# Design review: a minibinder against a Sel1 repeat family protein

The starting design is a 94-residue helical minibinder that lays its fourth helix across a mostly helical surface of a Sel1 repeat family protein from Pseudomonadota. All structures and binding outcomes here are predicted rather than measured.

Target sequence, possibly one domain of the protein: MLTSVENQLPLPTAESTGDELFKMGLLYSTGQGGAPLDYVSAHMMFNLAAMRGSVEAKVYRKELSQEMASDEVAEAQRQAREWLAHG

Starting binder: MSEREREREREREVIEKILPLRERLIHALRVEGDFEKARRIAEEMAGHVEELEGELKEDLEGRVRKALEGGLRDKKAVSELLMFLYVTARMLAQ

Predicted structure:
């Protein structure tokens, strides 16, 4: 069965806590909880989580970066900056 | 101990056996470039996965199988396996 409700994944908001953002990063980094496997999104979430106080997010971000191409890491950093500028 | 706690403890025990293999797999692939050694390590990993049950078994079994199908040369499949193990191990340790 599909993840039968595609838009029920939690999305980051201006009120998302560091812990909530960290948990979103975990889902994207593994493709669990109905999330697509998406390292760029996971890295972005860990970046935002770290900025909002998640110490664990820094550790996971470093590990995840070892599995990403440098242009993917750069894209994740750009997306985090865009989200902060517009969110 | 609840049934959920007993299951998590079993999962933790099995994942603890797999973690050294994860480190050996990384070394074989990224330092030694030895795909036959990597295959043997992944096959040993698959053996431990049989000790698991339920959703974790299915998730991990699929990722190990995908990595083995590519002869450990499919970098995406290997990366997915390595990252899944990392996250799972850390979540079970808490």
């Amino acid at each position: 069965m599909l993840t039968s409700v595609e838009n029920q994944l939690p999305l980051p908001t201006a009120e998302s806590t560091g812990d909530e953002l960290f948990k979103m990063g975990l889902l994207y980094s593994t493709g669990q909880g109905g999330a697509p496997l998406d390292y760029v999104s996971a890295h972005m979430m860990f970046n935002l989580a770290a900025m909002r106080g998640s110490v664990e997010a820094k550790v996971y971000r470093k590990e995840l970066s070892q599995e990403m191409a440098s242009d993917e890491v750069a894209e994740a950093q750009r997306q985090a900056r865009e989200w902060l500028a517009h969110g | 101990m609840s049934e959920r706690e007993r299951e998590r403890e079993r999962e933790r025990e099995v994942i603890e056996k797999i973690l050294p293999l994860r480190e050996r797999l990384i070394h074989a692939l990224r330092v030694e470039g030895d795909f036959e050694k990597a295959r043997r390590i992944a096959e040993e990993m698959a053996g431990h996965v049989e000790e698991l049950e339920g959703e974790l078994k299915e998730d991990l079994e699929g990722r190990v199988r995908k990595a083995l199908e590519g002869g450990l040369r499919d970098k995406k499949a290997v990366s997915e396996l390595l990252m899944f193990l990392y996250v799972t191990a850390r979540m079970l340790a808490q």

Along helix 4, the binder's Ser79 hydrogen-bonds to target Tyr39 and Glu67, and Glu80 rests on target Leu37. Binder Met83, Phe84, Tyr86, Val87 and Met91 cover a patch that includes target Leu26, Thr30, Tyr60 and Leu64. Three binder arginines form salt bridges: Arg90 with target Glu56 and, from helix 1, Arg22 with target Glu63 and Arg30 with target Glu67. From helix 3, binder Arg63 hydrogen-bonds to the backbone of target Thr30.

Each mutant is made from, and compared with, the best design so far, called the baseline. All changes are in the binder.

## 1. Glutamate in place of Arg90

The model says glutamate in place of Arg90 greatly weakens the interface. The arginine pairs with target Glu56 and lies against target Tyr60, whereas the mutant cannot be placed reliably. Setting one negative charge opposite another probably turns attraction into repulsion. The starting design remains the baseline.

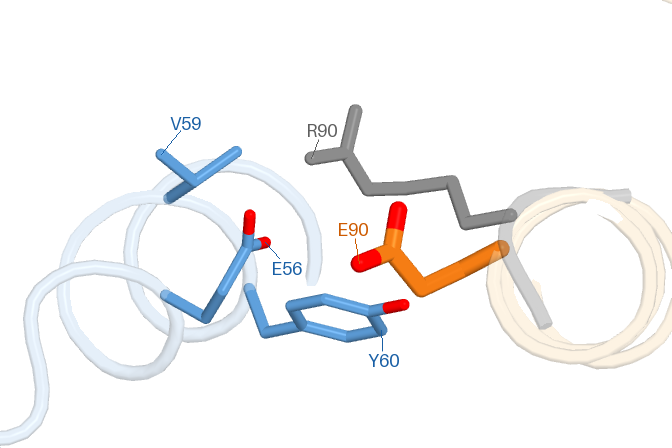
Glutamate (orange) in place of Arg90 (gray), laid onto the earlier pose, with target Glu56, Val59 and Tyr60 (blue). Here and below, any dashes link polar atoms that lie close in one sampled model; a bond that most other predictions lack is treated as absent in the text.

## 2. Lysine in place of Tyr86

With lysine in place of Tyr86, the binder's predicted hold tightens. Both side chains lie against target Tyr60 and Glu63, but lysine adds a salt bridge to that glutamate. Binder Arg90 also settles against target Glu56, while binder Met83 and Val87 give up some packing. A flexible chain with a positive tip plausibly suits this acidic edge. This mutant becomes the baseline.

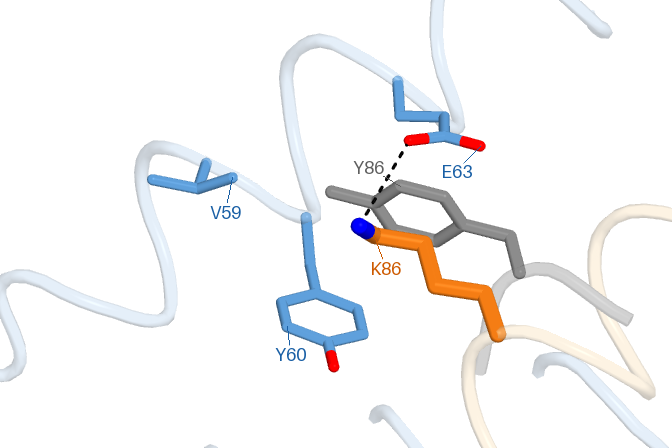
Lysine in place of Tyr86, with target Val59, Tyr60 and Glu63.

## 3. Isoleucine in place of Arg30, leucine in place of Met91

Given these two changes, the model expects sharply diminished binding. Ile30 loses the salt bridge to target Glu67, while Leu91 stays on target Leu26 and adds its neighbor Leu27. The pose shifts, and binder Arg22 and Arg63 lose their polar links too. The lost links may outweigh the added packing, though neither change is isolated. Both are dropped.

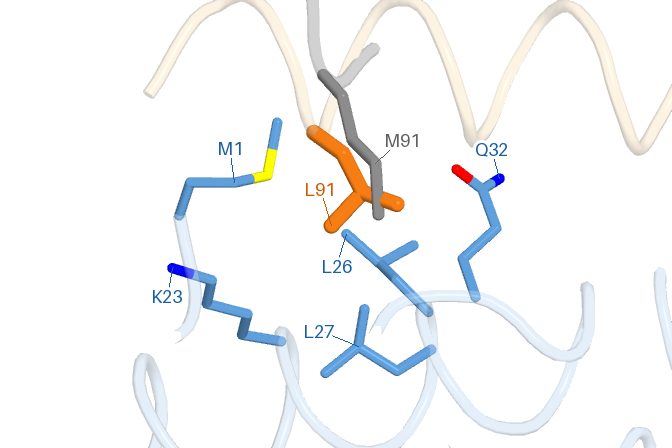
Leucine in place of Met91, with target Lys23, Leu26, Leu27 and Gln32.

## 4. Phenylalanine in place of Lys86, histidine in place of Met91

In the model, this pair leaves the interface about as strong as before. Phe86 keeps the packing against target Tyr60 and Glu63 without the salt bridge, and His91 leaves target Leu26 to graze Tyr60. Binder Ser79 and Met83 gain packing that may compensate, so the bridge from position 86 appears dispensable here. The baseline keeps Lys86 and Met91.

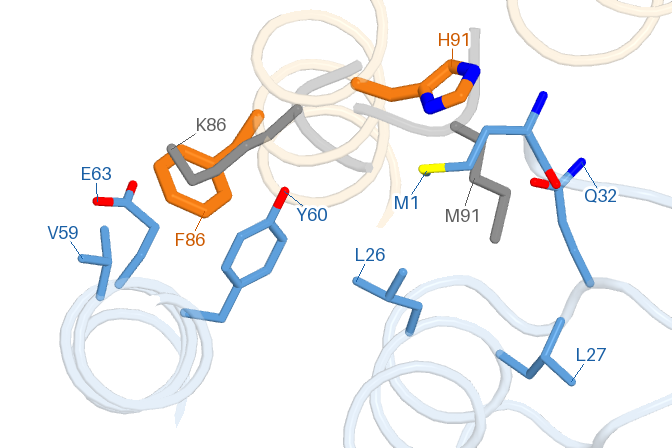
Phenylalanine in place of Lys86 and histidine in place of Met91, with target Leu26, Tyr60 and Glu63.

## 5. Methionine in place of Arg30, threonine in place of Arg90

With both arginines replaced, the computed hold loosens drastically. Their salt bridges to target Glu67 and Glu56 are beyond neutral side chains, and no dependable pose emerges. The result fits a need for positive charge, without showing which loss matters more. The baseline stands.

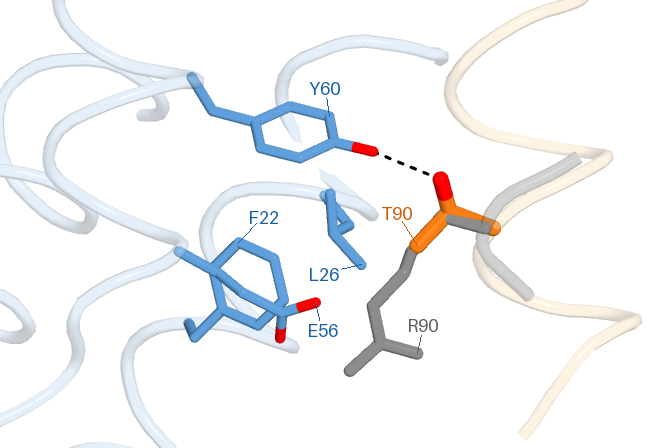
Threonine in place of Arg90, with target Phe22, Leu26, Glu56 and Tyr60.

## 6. Histidine in place of Met83, leucine in place of Val87

Given this pair, expected binding is greatly diminished. In the baseline, Met83 rests on target Leu64 and Glu67, and Val87 on target Leu26 and Thr30. The mutant's placement is uncertain. Histidine may be too polar for its site, or leucine too bulky for the middle of the interface. Neither is kept.

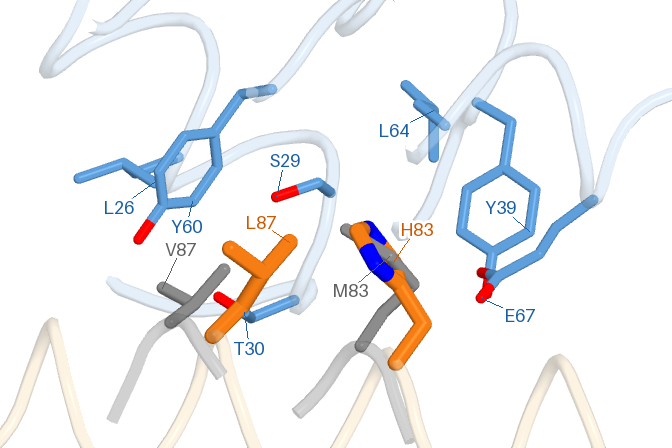
Histidine in place of Met83 and leucine in place of Val87, with target Leu26, Thr30, Leu64 and Glu67.

## 7. Methionine in place of Arg63, leucine in place of Phe84

The model says these changes weaken the interface severely. Met63 cannot supply arginine's hydrogen bond to the backbone of target Thr30 and only brushes target Leu37. Leu84 keeps phenylalanine's partners, target Thr30 and Gln32, while binder Met83 slips off target Glu67. The missing hydrogen bond and the smaller side chain at 84 could both contribute. The baseline is unchanged.

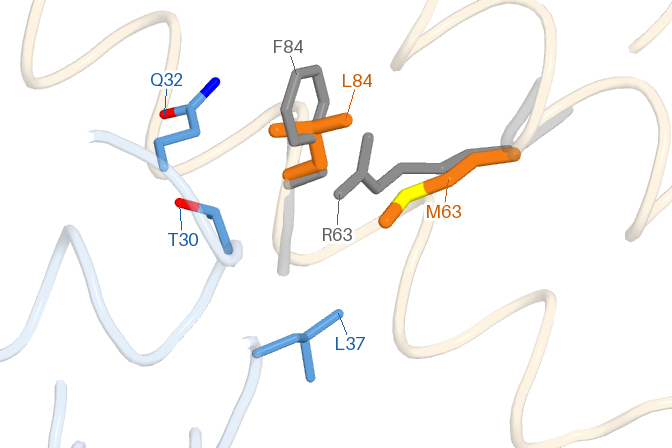
Methionine in place of Arg63 and leucine in place of Phe84, with target Thr30, Gln32 and Leu37.

## 8. Lysine in place of Glu80, tryptophan in place of Met83

With these two changes, the modelled hold tightens. Trp83 keeps methionine's contact with target Leu64, spreads onto target Ser29, Phe46, Tyr60 and Glu63, and hydrogen-bonds to that serine. Lys80 gives up target Leu37 and only skims target Tyr39. The gain comes even though binder Arg22 and Arg30 lose their salt bridges.

Tryptophan's broad ring and hydrogen-bond donor seem well matched to this largely hydrophobic site, but the charge reversal at 80 may also help on an acidic target. Both changes enter the baseline.

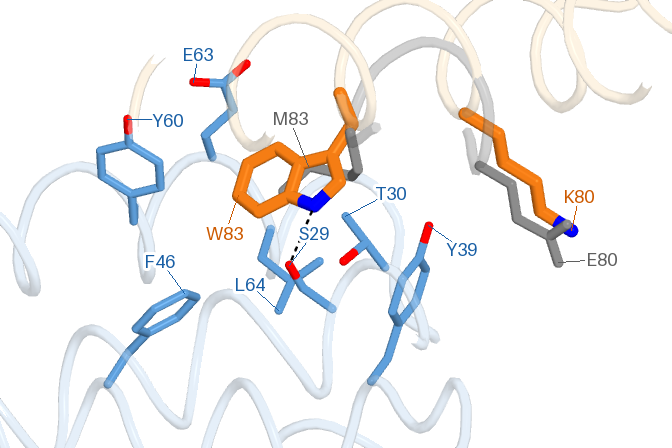
Lysine in place of Glu80 and tryptophan in place of Met83, with target Ser29, Tyr39, Phe46, Tyr60 and Leu64.

## 9. Lysine in place of Phe84, isoleucine in place of Val87

Given these changes, the model expects much poorer binding. Lys84 keeps target Thr30 but loses Gln32, and Ile87 adds target Tyr60 to valine's contacts. Binder Trp83 loses target Phe46, and binder Gln94 loses target Lys23. Extra bulk at 87 may prop the helix away, although losing the ring at 84 could also be costly. Neither is kept.

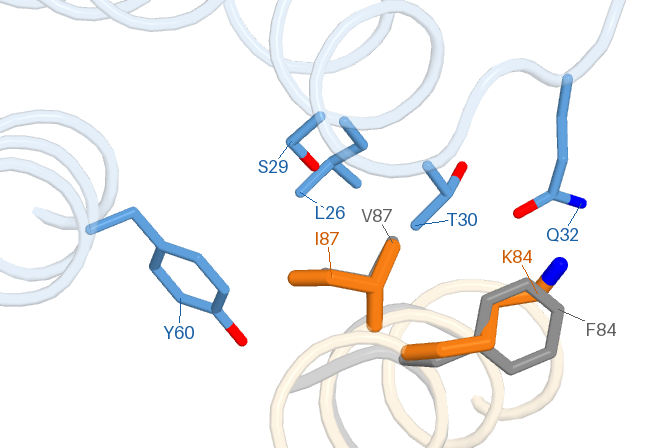
Lysine in place of Phe84 and isoleucine in place of Val87, with target Leu26, Thr30, Gln32 and Tyr60.

## 10. Glutamine in place of Val87

According to the model, glutamine in place of Val87 greatly weakens the interface. Valine fits against target Leu26 and Thr30, while the mutant finds no convincing pose. A longer, polar side chain probably lacks both room and hydrogen-bond partners here. The baseline keeps valine.

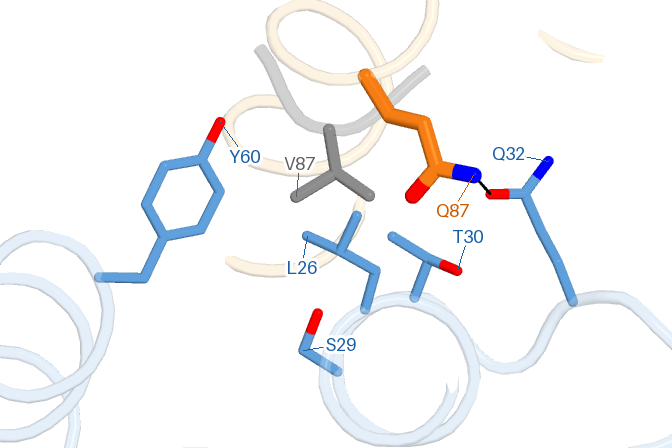
Glutamine in place of Val87, with target Leu26, Ser29, Thr30 and Tyr60.

## 11. Arginine in place of Ser79, phenylalanine in place of Lys86

With this pair, the predicted hold loosens sharply. Arg79 still touches target Glu67 but lacks serine's hydrogen bond, and Phe86 retains its packing but loses the salt bridge to target Glu63. Binder Gln94 also leaves target Lys23. Because mutant 4 tolerates Phe86, suspicion falls on the large arginine, though that comparison involves a different background. The baseline stands.

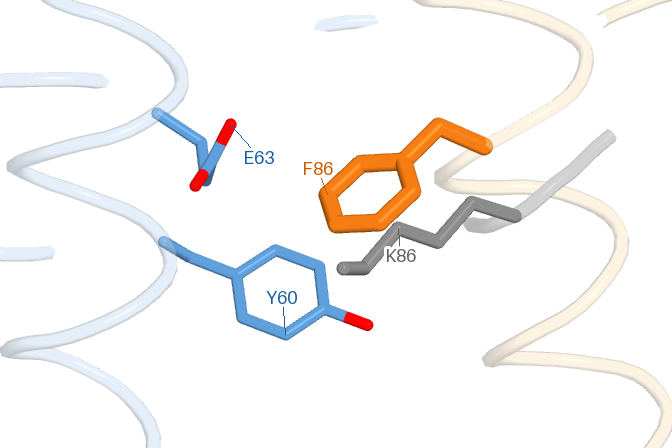
Phenylalanine in place of Lys86, with target Tyr60 and Glu63.

## 12. Isoleucine in place of Val14, methionine in place of Leu72

Given these changes, expected binding is essentially unaltered. Position 14 lies in helix 1 and position 72 in a loop, and neither touches the target consistently before or after. Binder Gln94 loses target Lys23 at no evident cost, suggesting that this contact is minor. Neither change is carried forward.

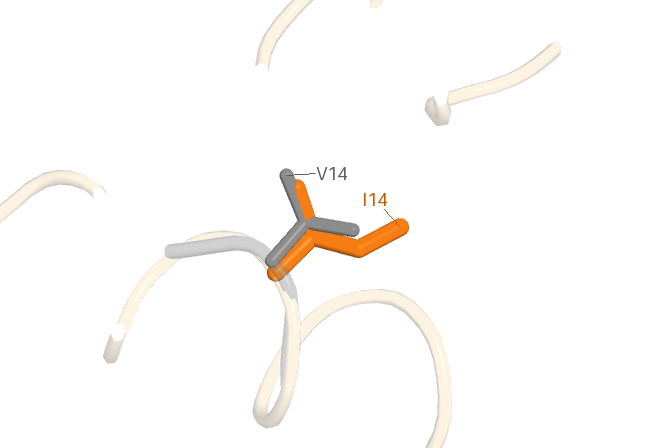
Isoleucine in place of Val14, with no target residue near enough to draw.

## 13. Alanine in place of Val87, isoleucine in place of Met91

The model says this pair strengthens the interface. Ala87 only grazes target Leu26, Ser29 and Thr30, and Ile91 keeps target Leu26 while dropping methionine's contact with target Gln32. Binder Arg90 now reaches target Leu26 too, although binder Arg63 loses its hydrogen bond and Phe84 loses target Gln32.

The contacts alone do not explain the gain. A smaller residue at 87 may let the helix seat better, but neither change is tested separately. Both join the baseline.

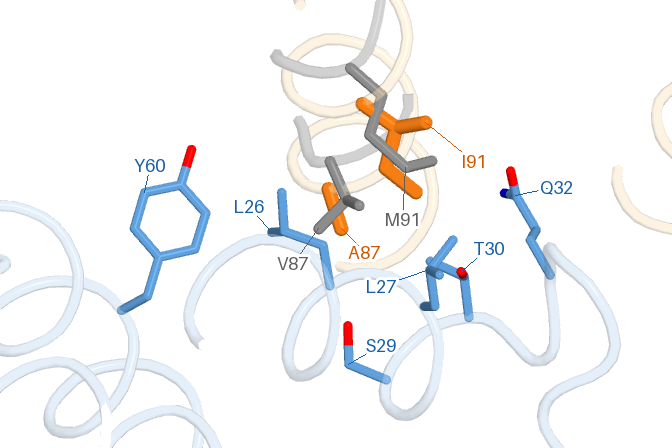
Alanine in place of Val87 and isoleucine in place of Met91, with target Leu26, Ser29, Thr30 and Gln32.

## 14. Leucine in place of Thr88, histidine in place of Arg90

With these changes, the computed hold loosens greatly. Leu88 cannot make threonine's hydrogen bond to target Gln32. His90 stays against target Phe22 and Leu26 and hydrogen-bonds to target Tyr60, but the salt bridge to target Glu56 is gone. Wider packing by binder Ile91 apparently cannot make up for the lost polar links. Both changes are dropped.

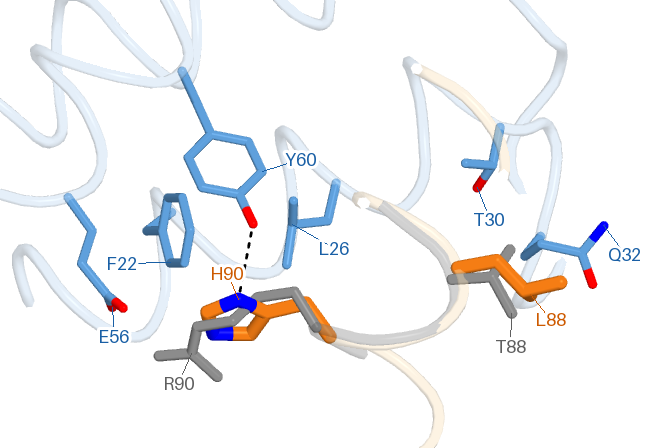
Leucine in place of Thr88 and histidine in place of Arg90, with target Phe22, Gln32, Glu56 and Tyr60.

## 15. Histidine in place of Thr88

Given histidine in place of Thr88, the model expects diminished binding. The ring lies against target Gln32 without threonine's hydrogen bond. Binder Asp59 bonds to that glutamine instead, which suggests that the compact fit of threonine matters as well as the bond itself. The baseline keeps Thr88.

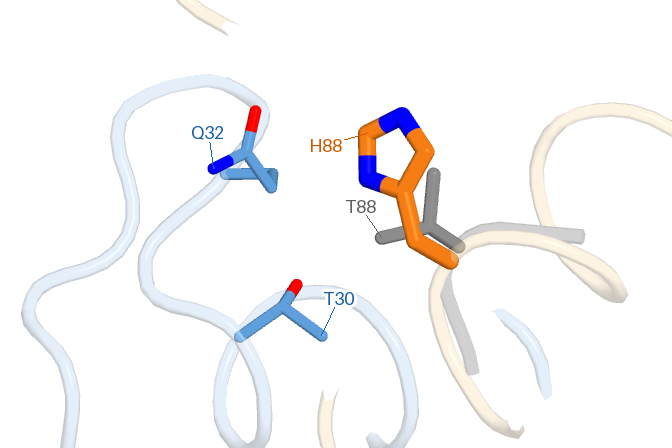
Histidine in place of Thr88, with target Thr30 and Gln32.

## 16. Serine in place of Phe84

In the model, serine in place of Phe84 weakens the interface. Phenylalanine covers target Thr30, which the short serine hardly reaches. The likely cost is a loss of buried nonpolar surface. Phe84 stays.

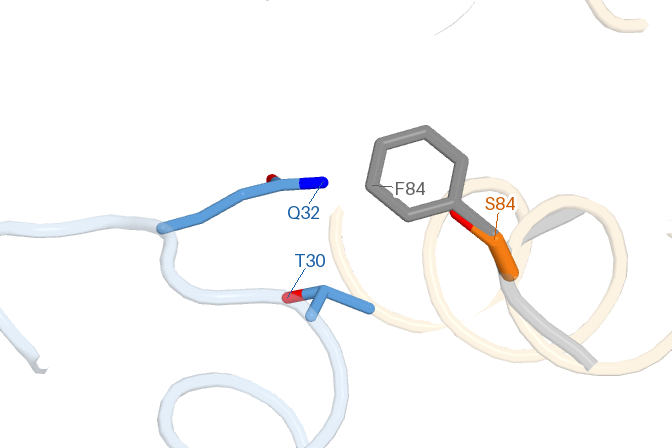
Serine in place of Phe84, with target Thr30 and Gln32.

## 17. Glutamate in place of Lys80, tyrosine in place of Ile91

With this pair, the predicted hold loosens. Glu80, like lysine, only skims target Tyr39, but it brings a negative charge near target Glu67. Tyr91 extends beyond target Leu26 to Lys23 and Leu27, so broader contact does not ensure a better result. Repulsion at 80 or bulk at 91 could be responsible. The baseline is unchanged.

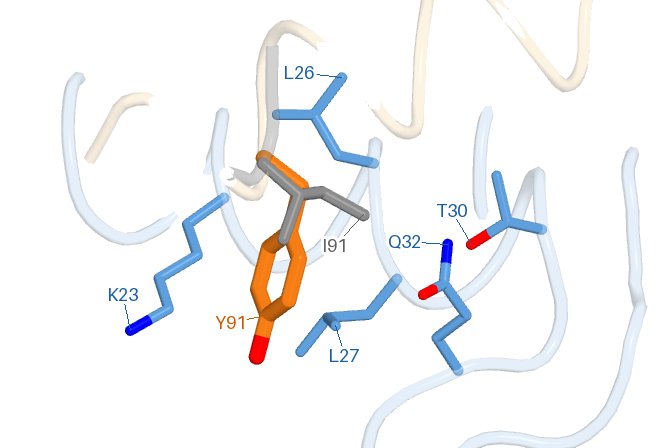
Tyrosine in place of Ile91, with target Lys23, Leu26 and Leu27.

## 18. Glutamate in place of Phe84

Given glutamate in place of Phe84, expected binding is diminished. The ring's packing against target Thr30 gives way to glancing contact with target Thr30 and Gln32. As with serine, a polar side chain seems a poor substitute for a broad hydrophobic face. The baseline keeps Phe84.

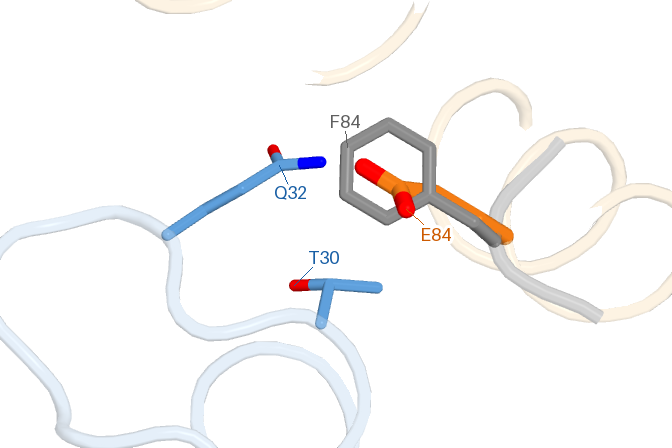
Glutamate in place of Phe84, with target Thr30 and Gln32.

## The final design and what the target wants

The best design is mutant 13, which differs from the start by Lys80, Trp83, Lys86, Ala87 and Ile91. Its interface is modelled with confidence, and its predicted binding is far better than the starting design's.

Final binder: MSEREREREREREVIEKILPLRERLIHALRVEGDFEKARRIAEEMAGHVEELEGELKEDLEGRVRKALEGGLRDKKAVSKLLWFLKATARILAQ

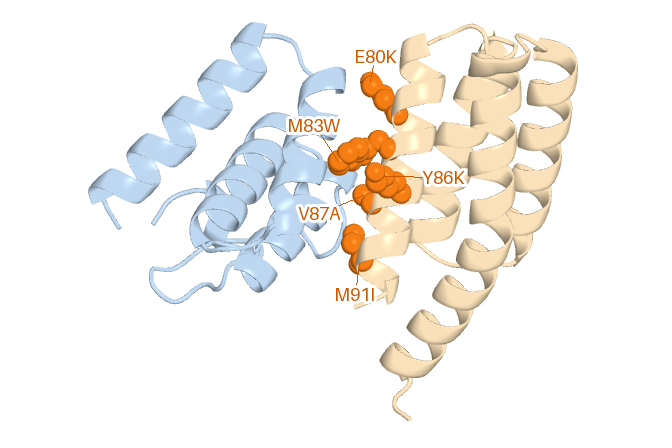
The final complex, with the target pale blue, the binder pale orange and side chains that differ from the start as orange spheres.

The predictions favor an interface carried by binder helix 4, with two apparent anchors. Tryptophan at 83 sits among target Phe46, Tyr60 and Leu64 and hydrogen-bonds to target Ser29. Arginine at 90 pairs with target Glu56 while lying against target Phe22, Leu26 and Tyr60. Between them, position 87 is best kept small, since every mutant with something larger than valine there fares far worse.

Around that core, the favored binder has phenylalanine at 84 over target Thr30, a medium-sized hydrophobic residue at 91 on target Leu26, and lysine at 86 beside target Glu63. Small hydroxyl-bearing residues at 79 and 88 hydrogen-bond to target Glu67 and Gln32. The preferences at 79, 80, 83 and 91, and for alanine at 87, rest on paired changes and are less certain individually.

The predictions argue against acidic residues facing the target's glutamates, polar replacements at 84, bulk at 79, 87 or 88, and giving up the arginine at 90.